Nanobody mutations against archaeal ribosomal protein S8

The target is the archaeal 30S ribosomal protein S8.

Target sequence: MTMNNPLASVLSKLQNAQRLGSSEITTKSNSKVIRAVLAIMQENGYIASFSETEDRKGNLLTLKLSGMLNKTGVVTPNFTVKAGNFEMFEKRYLPAKDFGVLIVTTSKGMMTHKQAKEQKLGGKIVAYAY

Starting nanobody, numbered sequentially along the chain: QVQLQESGGGLVAAGGSLRLSCAASGNTSIIKNTGWYRQAPGKERELVASILSAVGTDYADSVKGRFTISRDNAKNTVYLAMASLKPEDTAVYYCAAATGYLVYGGRIDASAWDYWGQGTQVTVSS

Folding the sequences together gives this model.
């Protein structure tokens, strides 16, 4: 388990739960970055939903699995990528052309690599899902 | 495309209240974040309040406790309720929207916002 990378912990837990056929997981790892990554994964069908439950300590996240996730993880180091150079990282982290997402932090916020390309934005690659 | 239209500005005495509205039209489903900026004469535009999908609401220190941002999703409208207005609040107020997931609440670069309204004037008399 990571001591300094809560996002990696959440994604690992999510992937393990999907492998085991679980319908949901909970985590105490709840941050703005984690919620943004989960929102992007939900929009792309890799999780069904997520929600917060009040616990007076930073709220628990409950993630409901969609059954569509094969693999997810963080990208370390967070490679800085120019707008036209995502293809090299797609080949490295995703299993096929136009399959899966890279999750990127840009000057305009977090989004998929496809969205970043459409907006001609570079950024730092944070995570992948497929 | 998204269009933003502000309304609700005007002249108000110090201590008074106003409610600004920002109506969004067009492809509004892509909006992940909305913010209110203001620009006083001779000053740079500053973020006053924001609703960020991943973060929630946040306020500049100068308006905390006096201003409230809220959203009516059925009307695609974001509001800024301003109470206890001071002459220092005099400015043109702008609505802005962004389509990426913004994850920090403090200083957000103005370039992060994809769409801007034309502004509405708020004047607070002393």
């Amino acid at each position: 388990m990571t001591m300094n990378n809560p996002l990696a912990s959440v994604l690992s837990k999510l992937q393990n739960a999907q492998r085991l056929g679980s319908s949901e997981i909970t985590t105490k790892s709840n941050s703005k970055v984690i919620r943004a990554v989960l929102a992007i994964m939900q929009e792309n069908g890799y999780i069904a939903s997520f929600s917060e439950t009040e616990d007076r300590k930073g709220n628990l996240l409950t993630l409901k699995l969609s059954g569509m996730l094969n693999k997810t993880g963080v990208v370390t180091p967070n490679f800085t990528v120019k707008a036209g150079n995502f293809e090299m990282f797609e080949k490295r982290y995703l299993p096929a052309k136009d399959f899966g997402v890279l999750i990127v932090t840009t000057s305009k916020g977090m989004m998929t690599h496809k969205q970043a390309k459409e907006q001609k934005l570079g950024g730092k690659i944070v995570a992948y899902a497929y | 495309q998204v269009q933003l239209q502000e309304s609700g500005g005007g002249l108000v005495a110090a201590g008074g209240s106003l409610r600004l509205s920002c109506a969004a039209s067009g492809n509004t489903s892509i909006i992940k974040n909305t913010g209110w900026y203001r620009q006083a004469p001779g000053k740079e535009r500053e973020l006053v309040a924001s609703i960020l999908s991943a973060v929630g609401t946040d306020y500049a220190d100068s308006v905390k406790g006096r201003f409230t941002i809220s959203r009516d999703n059925a009307k695609n409208t974001v509001y800024l309720a301003m109470a206890s207005l001071k002459p220092e609040d005099t400015a043109v107020y702008y609505c802005a929207a962004a389509t990426g997931y913004l994850v920090y609440g403090g200083r957000i670069d103005a370039s992060a916002w994809d769409y801007w309204g034309q502004g509405t004037q708020v004047t607070v008399s002393s």

All structures and binding outcomes here are computer predictions, not measurements.

1. D114→Q, in the binder's CDR3, is expected to help. The aspartate forms a salt bridge with target K108, whereas the neutral glutamine rests against that lysine. Pairing charges here therefore seems unnecessary, and the longer amide may fit the site better. This mutant becomes the best design so far.

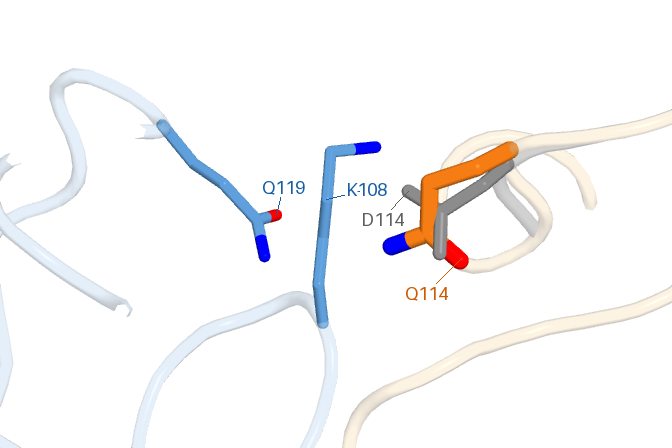
D114→Q near target K108 and Q119, with the old side chain in gray, the new one in orange and target residues in blue. Only one of the repeated predictions is pictured each time, with dashes for its possible hydrogen bonds; only those that persist from model to model count as bonds in the text.

2. T99→R, also in CDR3, is expected to hurt badly. The threonine only grazes target Q119, yet with arginine the binder can no longer be placed reliably on the target. A long, charged side chain may be hard to accommodate where a compact one sits, and T99 stays.

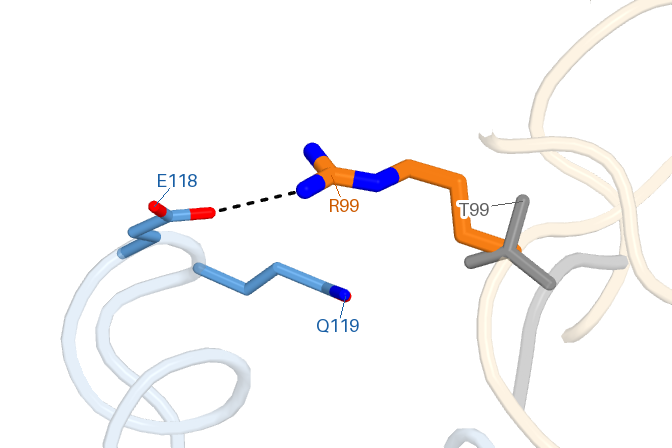
T99→R beside target E118 and Q119.

3. T99→R + G106→Q, both in CDR3, is expected to hurt severely. Binder G106 has no lasting contact to lose, and the mutant yields no dependable complex to inspect. The arginine alone causes a similar loss, and the glutamine does not rescue it. The pair is dropped.

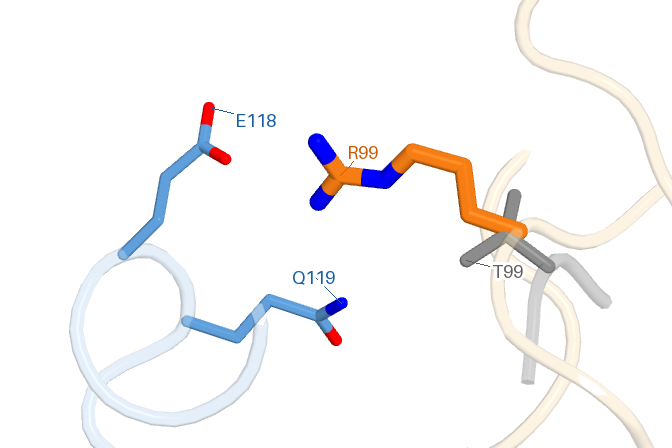
The T99→R mutation of this pair, with target E118 and Q119.

4. K32→R + T99→R, spanning CDR1 and CDR3, is expected to do substantial harm. Beforehand, binder K32 makes a salt bridge with target E43. Arginine keeps the necessary charge, but the mutant's position is too uncertain to tell whether the bridge survives. T99→R could account for the whole loss, and neither mutation is kept.

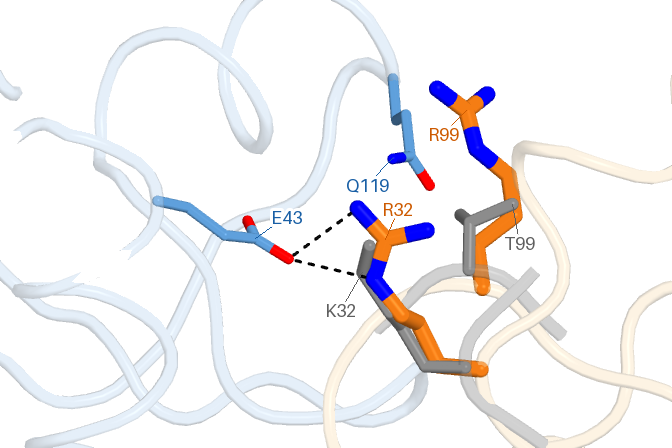
K32→R + T99→R with target E43 and Q119.

5. The CDR3 pair T99→E + G105→A is expected to hurt greatly. The original residues lightly brush target Q119 and target K32, respectively, and the mutant has no clear binding mode. Poor results with either charge at binder position 99 suggest a problem of length or shape, although losing a flexible glycine could also matter here. D114→Q alone remains the best design so far.

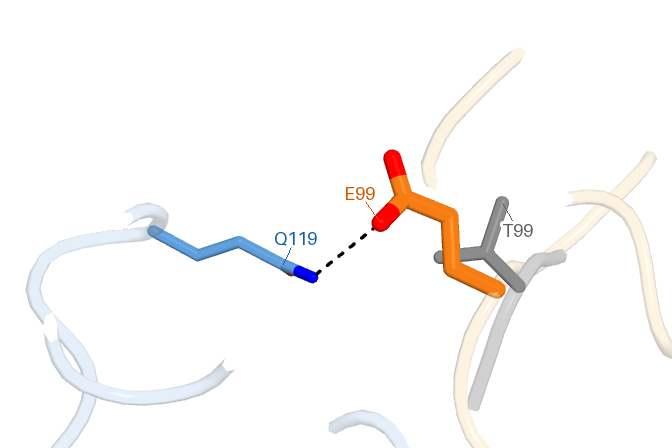
T99→E next to target Q119.

6. G106→Q on its own is expected to make little difference. Neither glycine nor glutamine holds a steady contact with the target, so this CDR3 position appears to accept a larger polar side chain without gaining from it. The best design so far is unchanged.

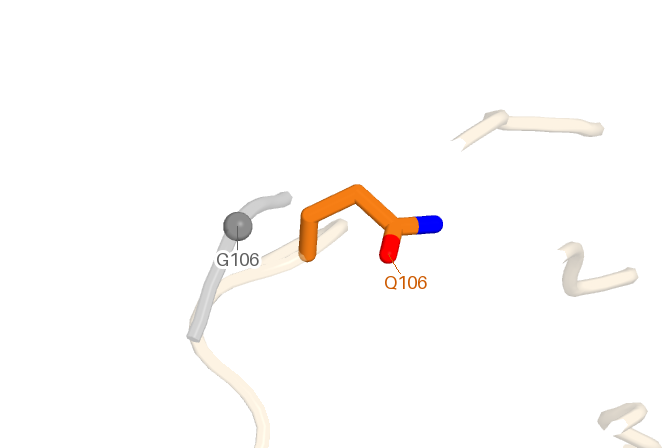
G106→Q, with no target residue near enough to draw.

7. G106→Q + I108→R, both in CDR3, is expected to help. Binder Q106 now forms a hydrogen bond with the backbone of target T106, while binder position 108 has no stable contact before or after. CDR2 also shifts: binder A54 leaves target A36 for F50, and binder V55 settles against target R35, taking over the backbone hydrogen bond from A54. Since G106→Q alone is neutral, the arginine seems to contribute indirectly, perhaps by changing how the loop sits. Both mutations are carried forward.

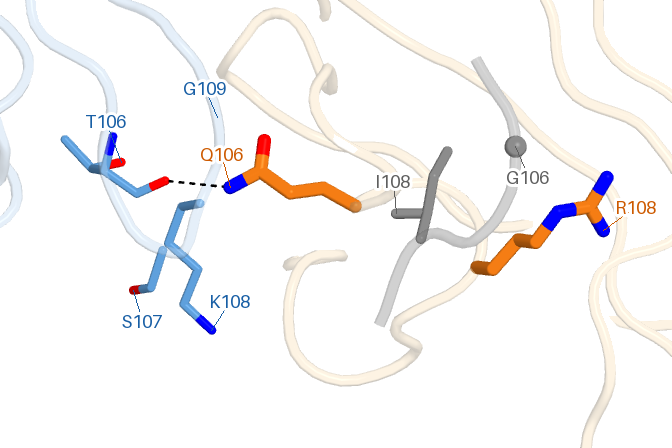
G106→Q + I108→R near target T106, S107, K108 and G109, with the previous binder overlaid on the new pose.

8. K32→R + V103→L is expected to leave binding about the same. In CDR1, R32 keeps the salt bridge to target E43 and also lies against that residue. In CDR3, valine touches target K32 and V33, and the longer leucine reaches target A36 and M110 as well. Binder Q114, however, loses its packing against target K108. The added contacts bring no net benefit, and the pair is not adopted.

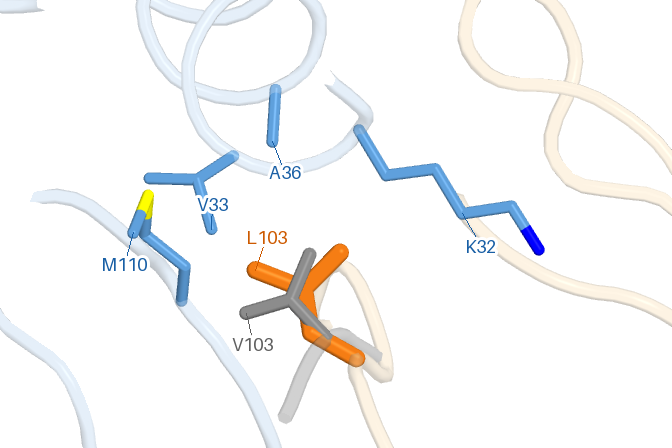
V103→L among target K32, V33, A36 and M110.

9. A54→V + L102→V is expected to be very damaging. In the best design so far, A54 of CDR2 sits against target F50, and L102 of CDR3 just reaches target K108 and G109. The mutant has no trustworthy placement. A branched valine may crowd the alanine's site or constrain the CDR3 backbone, but the two effects cannot be separated. Both mutations are discarded.

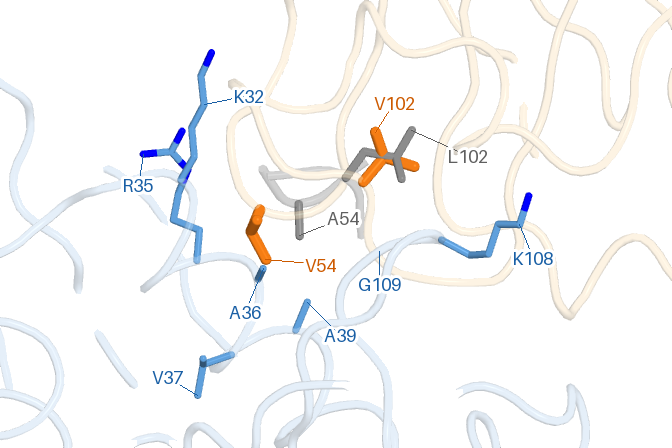
A54→V + L102→V overlaid on the earlier design's pose, near target residues including R35, A36, K108 and G109.

10. V55→G, in CDR2, is expected to hurt. The valine lies against target K32, R35 and A36 and makes a backbone hydrogen bond to R35. Glycine keeps none of this, and binder A54 also loses target F50, although binder V103 gains target M110. The valine side chain probably helps seat CDR2 on this helix, and it is retained.

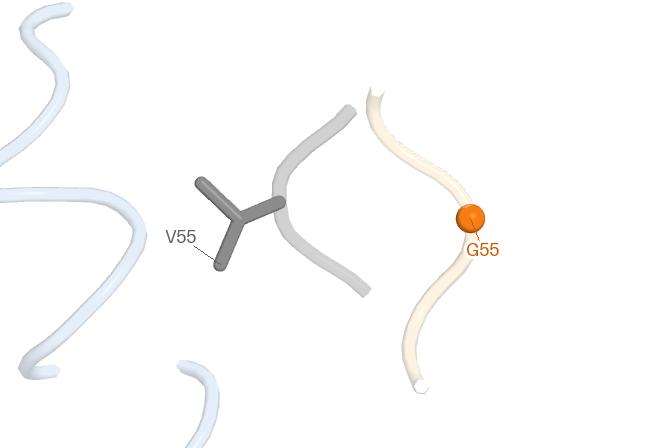
V55→G with the previous binder overlaid on the new pose and no target residue near enough to draw.

11. N33→E + V103→L, in CDR1 and CDR3, is expected to help. Leucine again extends the valine's contacts to target A36 and M110, a nonpolar patch that suits it, while binder position 33 has no persistent contact in either form. Binder G100 gains a backbone-to-backbone hydrogen bond with target K108, and binder A54 regains its backbone bond to target R35. In exchange, binder V55 stops packing against R35, and binder Q114 loses its contact with target K108 and a hydrogen bond to target Q119. Neither mutation is tested alone, and leucine with K32→R is neutral, so the credit belongs to the pair. This mutant becomes the best design so far.

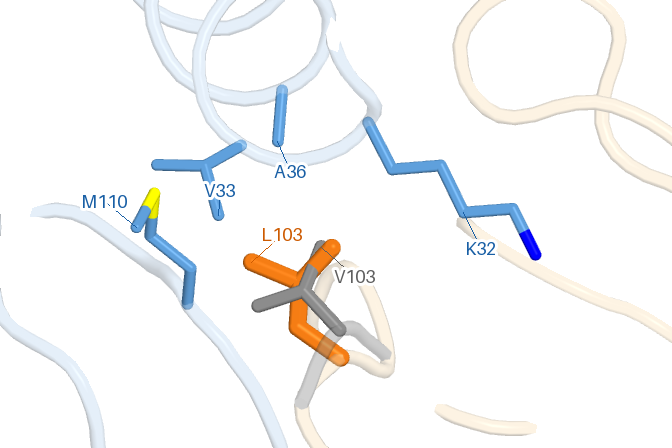
The V103→L mutation of this pair, with target K32, V33, A36 and M110.

12. On this new background, K32→R + T99→R is expected to hurt. Binder R32 preserves the bridge to target E43. Binder T99 by now has a hydrogen bond to target Q119, which arginine trades for packing there and a salt bridge to target E118. Binder Q114 recovers its contacts, but the backbone hydrogen bonds of binder A54 and G100 disappear, which may outweigh those gains. The pair is not kept.

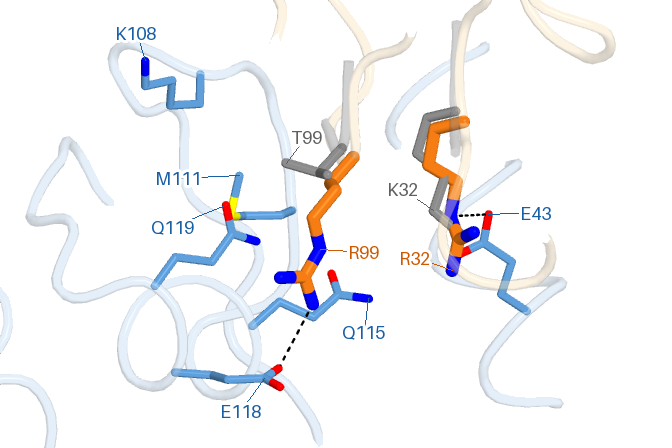
K32→R + T99→R with target residues including E43, K108, E118 and Q119.

13. For T99→R + Y104→E, both in CDR3, the expected effect is harmful. Arginine touches target Q119 without the threonine's hydrogen bond, and binder position 104 swaps aromatic packing against target V33 for a salt bridge with target K32. Binder K32 and Q114 gain contacts, but the A54 and G100 backbone bonds are again lost, and binder V55 leaves target A36. The glutamate's own effect is unresolved, and neither mutation goes forward.

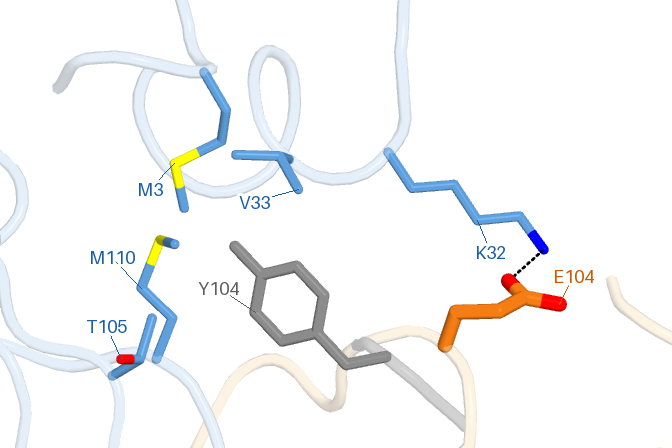
Y104→E near target M3, K32, V33, T105 and M110.

14. T99→R alone, applied to the best design so far, is expected to hurt. The hydrogen bond to target Q119 again gives way to packing and a bridge to target E118, and binder Q114 regains its contacts. As in mutants 12 and 13, binder G100 loses its bond to target K108. This shared loss suggests that the bulky arginine displaces the neighboring backbone, at a cost the salt bridge does not repay. T99 stays.

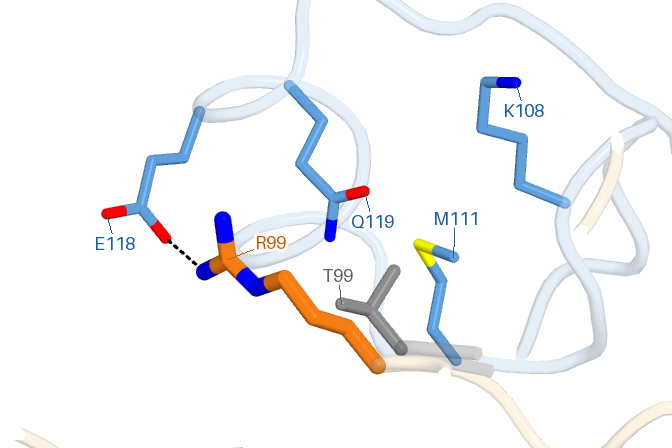
T99→R with target K108, M111, E118 and Q119.

15. Y101→S + Y104→M, in CDR3, is expected to hurt a great deal. Binder Y101 lies across target A36, A39, I40 and E43, forms a hydrogen bond to E43 and pairs its backbone with that of target M110. Binder Y104 covers target V33. The mutant has no reliable bound arrangement. Serine cannot fill the space of the Y101 ring, which is a likely cause, though the methionine may contribute. Both tyrosines remain.

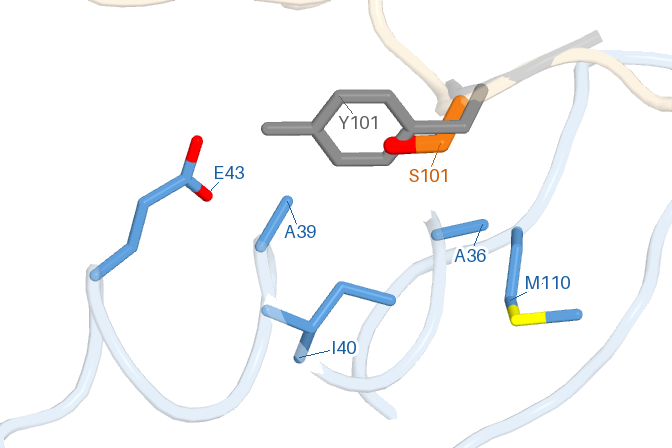
Y101→S facing target A36, A39, I40, E43 and M110.

16. A112→F, in CDR3, is expected to harm binding severely. The alanine sits at the edge of contact with target S107 and K108, and with phenylalanine the binder's placement becomes uncertain. There is probably too little room for a ring beside this target loop, and the alanine is kept.

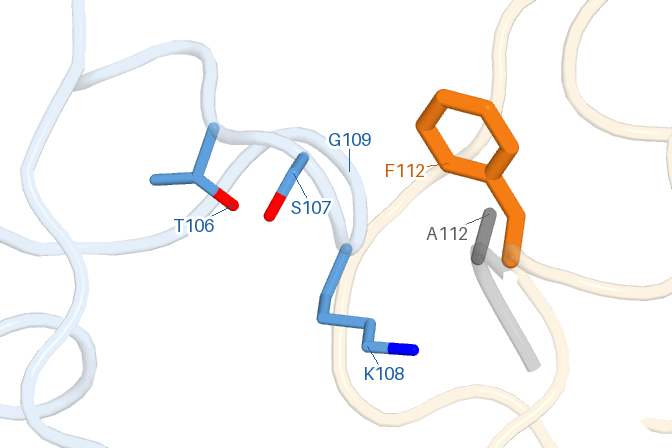
A112→F beside target T106, S107, K108 and G109.

17. S53→A, in CDR2, is expected neither to help nor to hurt. Neither residue engages the target consistently, and the only contact lost is between binder V55 and target A36. The serine hydroxyl appears dispensable, but the best design so far stays as it is.

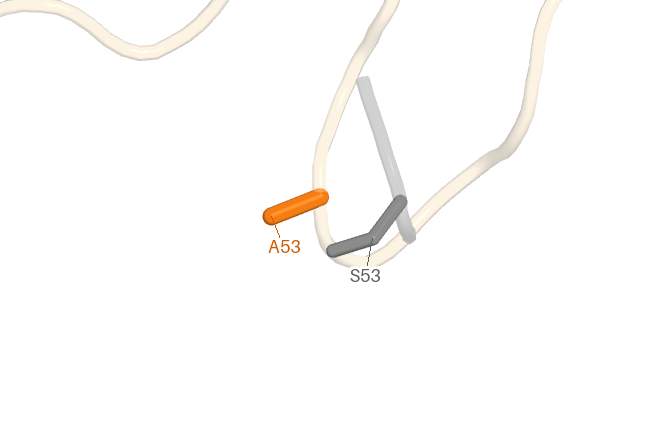
S53→A, with no target residue close enough to show.

18. A54→S + L103→R, in CDR2 and CDR3, is expected to hurt badly. Beforehand, binder A54 makes a backbone hydrogen bond to target R35, and binder L103 nestles among target K32, V33, A36 and M110. No credible complex emerges for the mutant. Arginine would put a positive charge in a largely nonpolar patch beside a lysine, a plausible cause, although a role for the serine cannot be excluded. The pair is rejected.

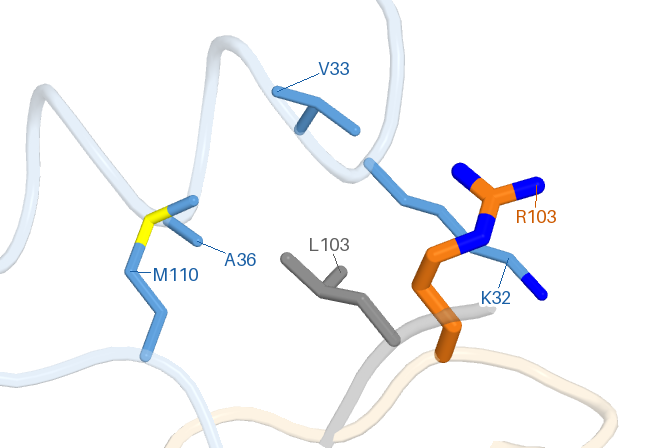
L103→R overlaid on the earlier design's pose, with target K32, V33, A36 and M110.

The best design overall is mutant 11, which carries N33→E + V103→L + G106→Q + I108→R + D114→Q. It is predicted to bind far better than the starting nanobody, and its interface is modelled with confidence.

Final sequence: QVQLQESGGGLVAAGGSLRLSCAASGNTSIIKETGWYRQAPGKERELVASILSAVGTDYADSVKGRFTISRDNAKNTVYLAMASLKPEDTAVYYCAAATGYLLYGQRRDASAWQYWGQGTQVTVSS

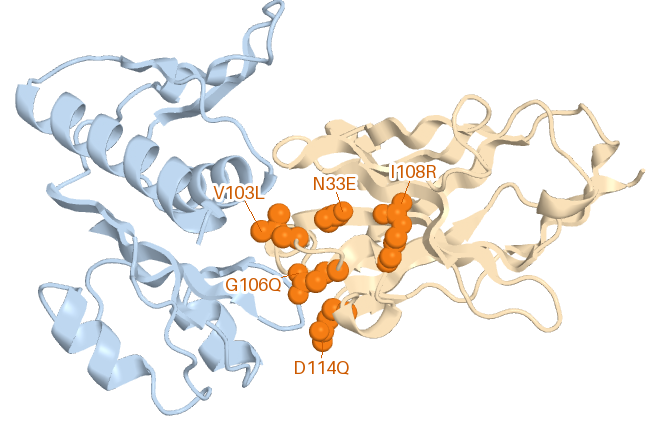
The final complex, with the target in pale blue, the binder in pale orange and side chains that differ from the start as orange spheres.

The predictions favor a binder that covers the target's helical face from K32 to E43 with nonpolar and aromatic side chains. In the binder, this means tyrosine at 101, an aliphatic residue such as leucine at 103, tyrosine at 104 and valine at 55, with a positive residue at 32 to pair with target E43. Backbone hydrogen bonds hold this patch in place: binder A54 and V55 to target R35, binder G100 and S111 to target K108, and binder Y101 to target M110. Neutral polar side chains suit the margins, with binder T99 reaching target Q119 and binder Q106 reaching the backbone of target T106. Glutamine is also preferred to aspartate at binder position 114, while binder E33 and R108 belong to favorable pairs without steadily touching the target.

The predictions disfavor arginine at binder position 99, a bulky ring at 112 and glycine at 55. Paired mutations also argue, less directly, against glutamate at 99, a small residue at 101, a positive charge at 103 and enlarging A54. Across these mutants, preserving close packing and backbone hydrogen bonds appears to matter more to predicted binding than adding salt bridges.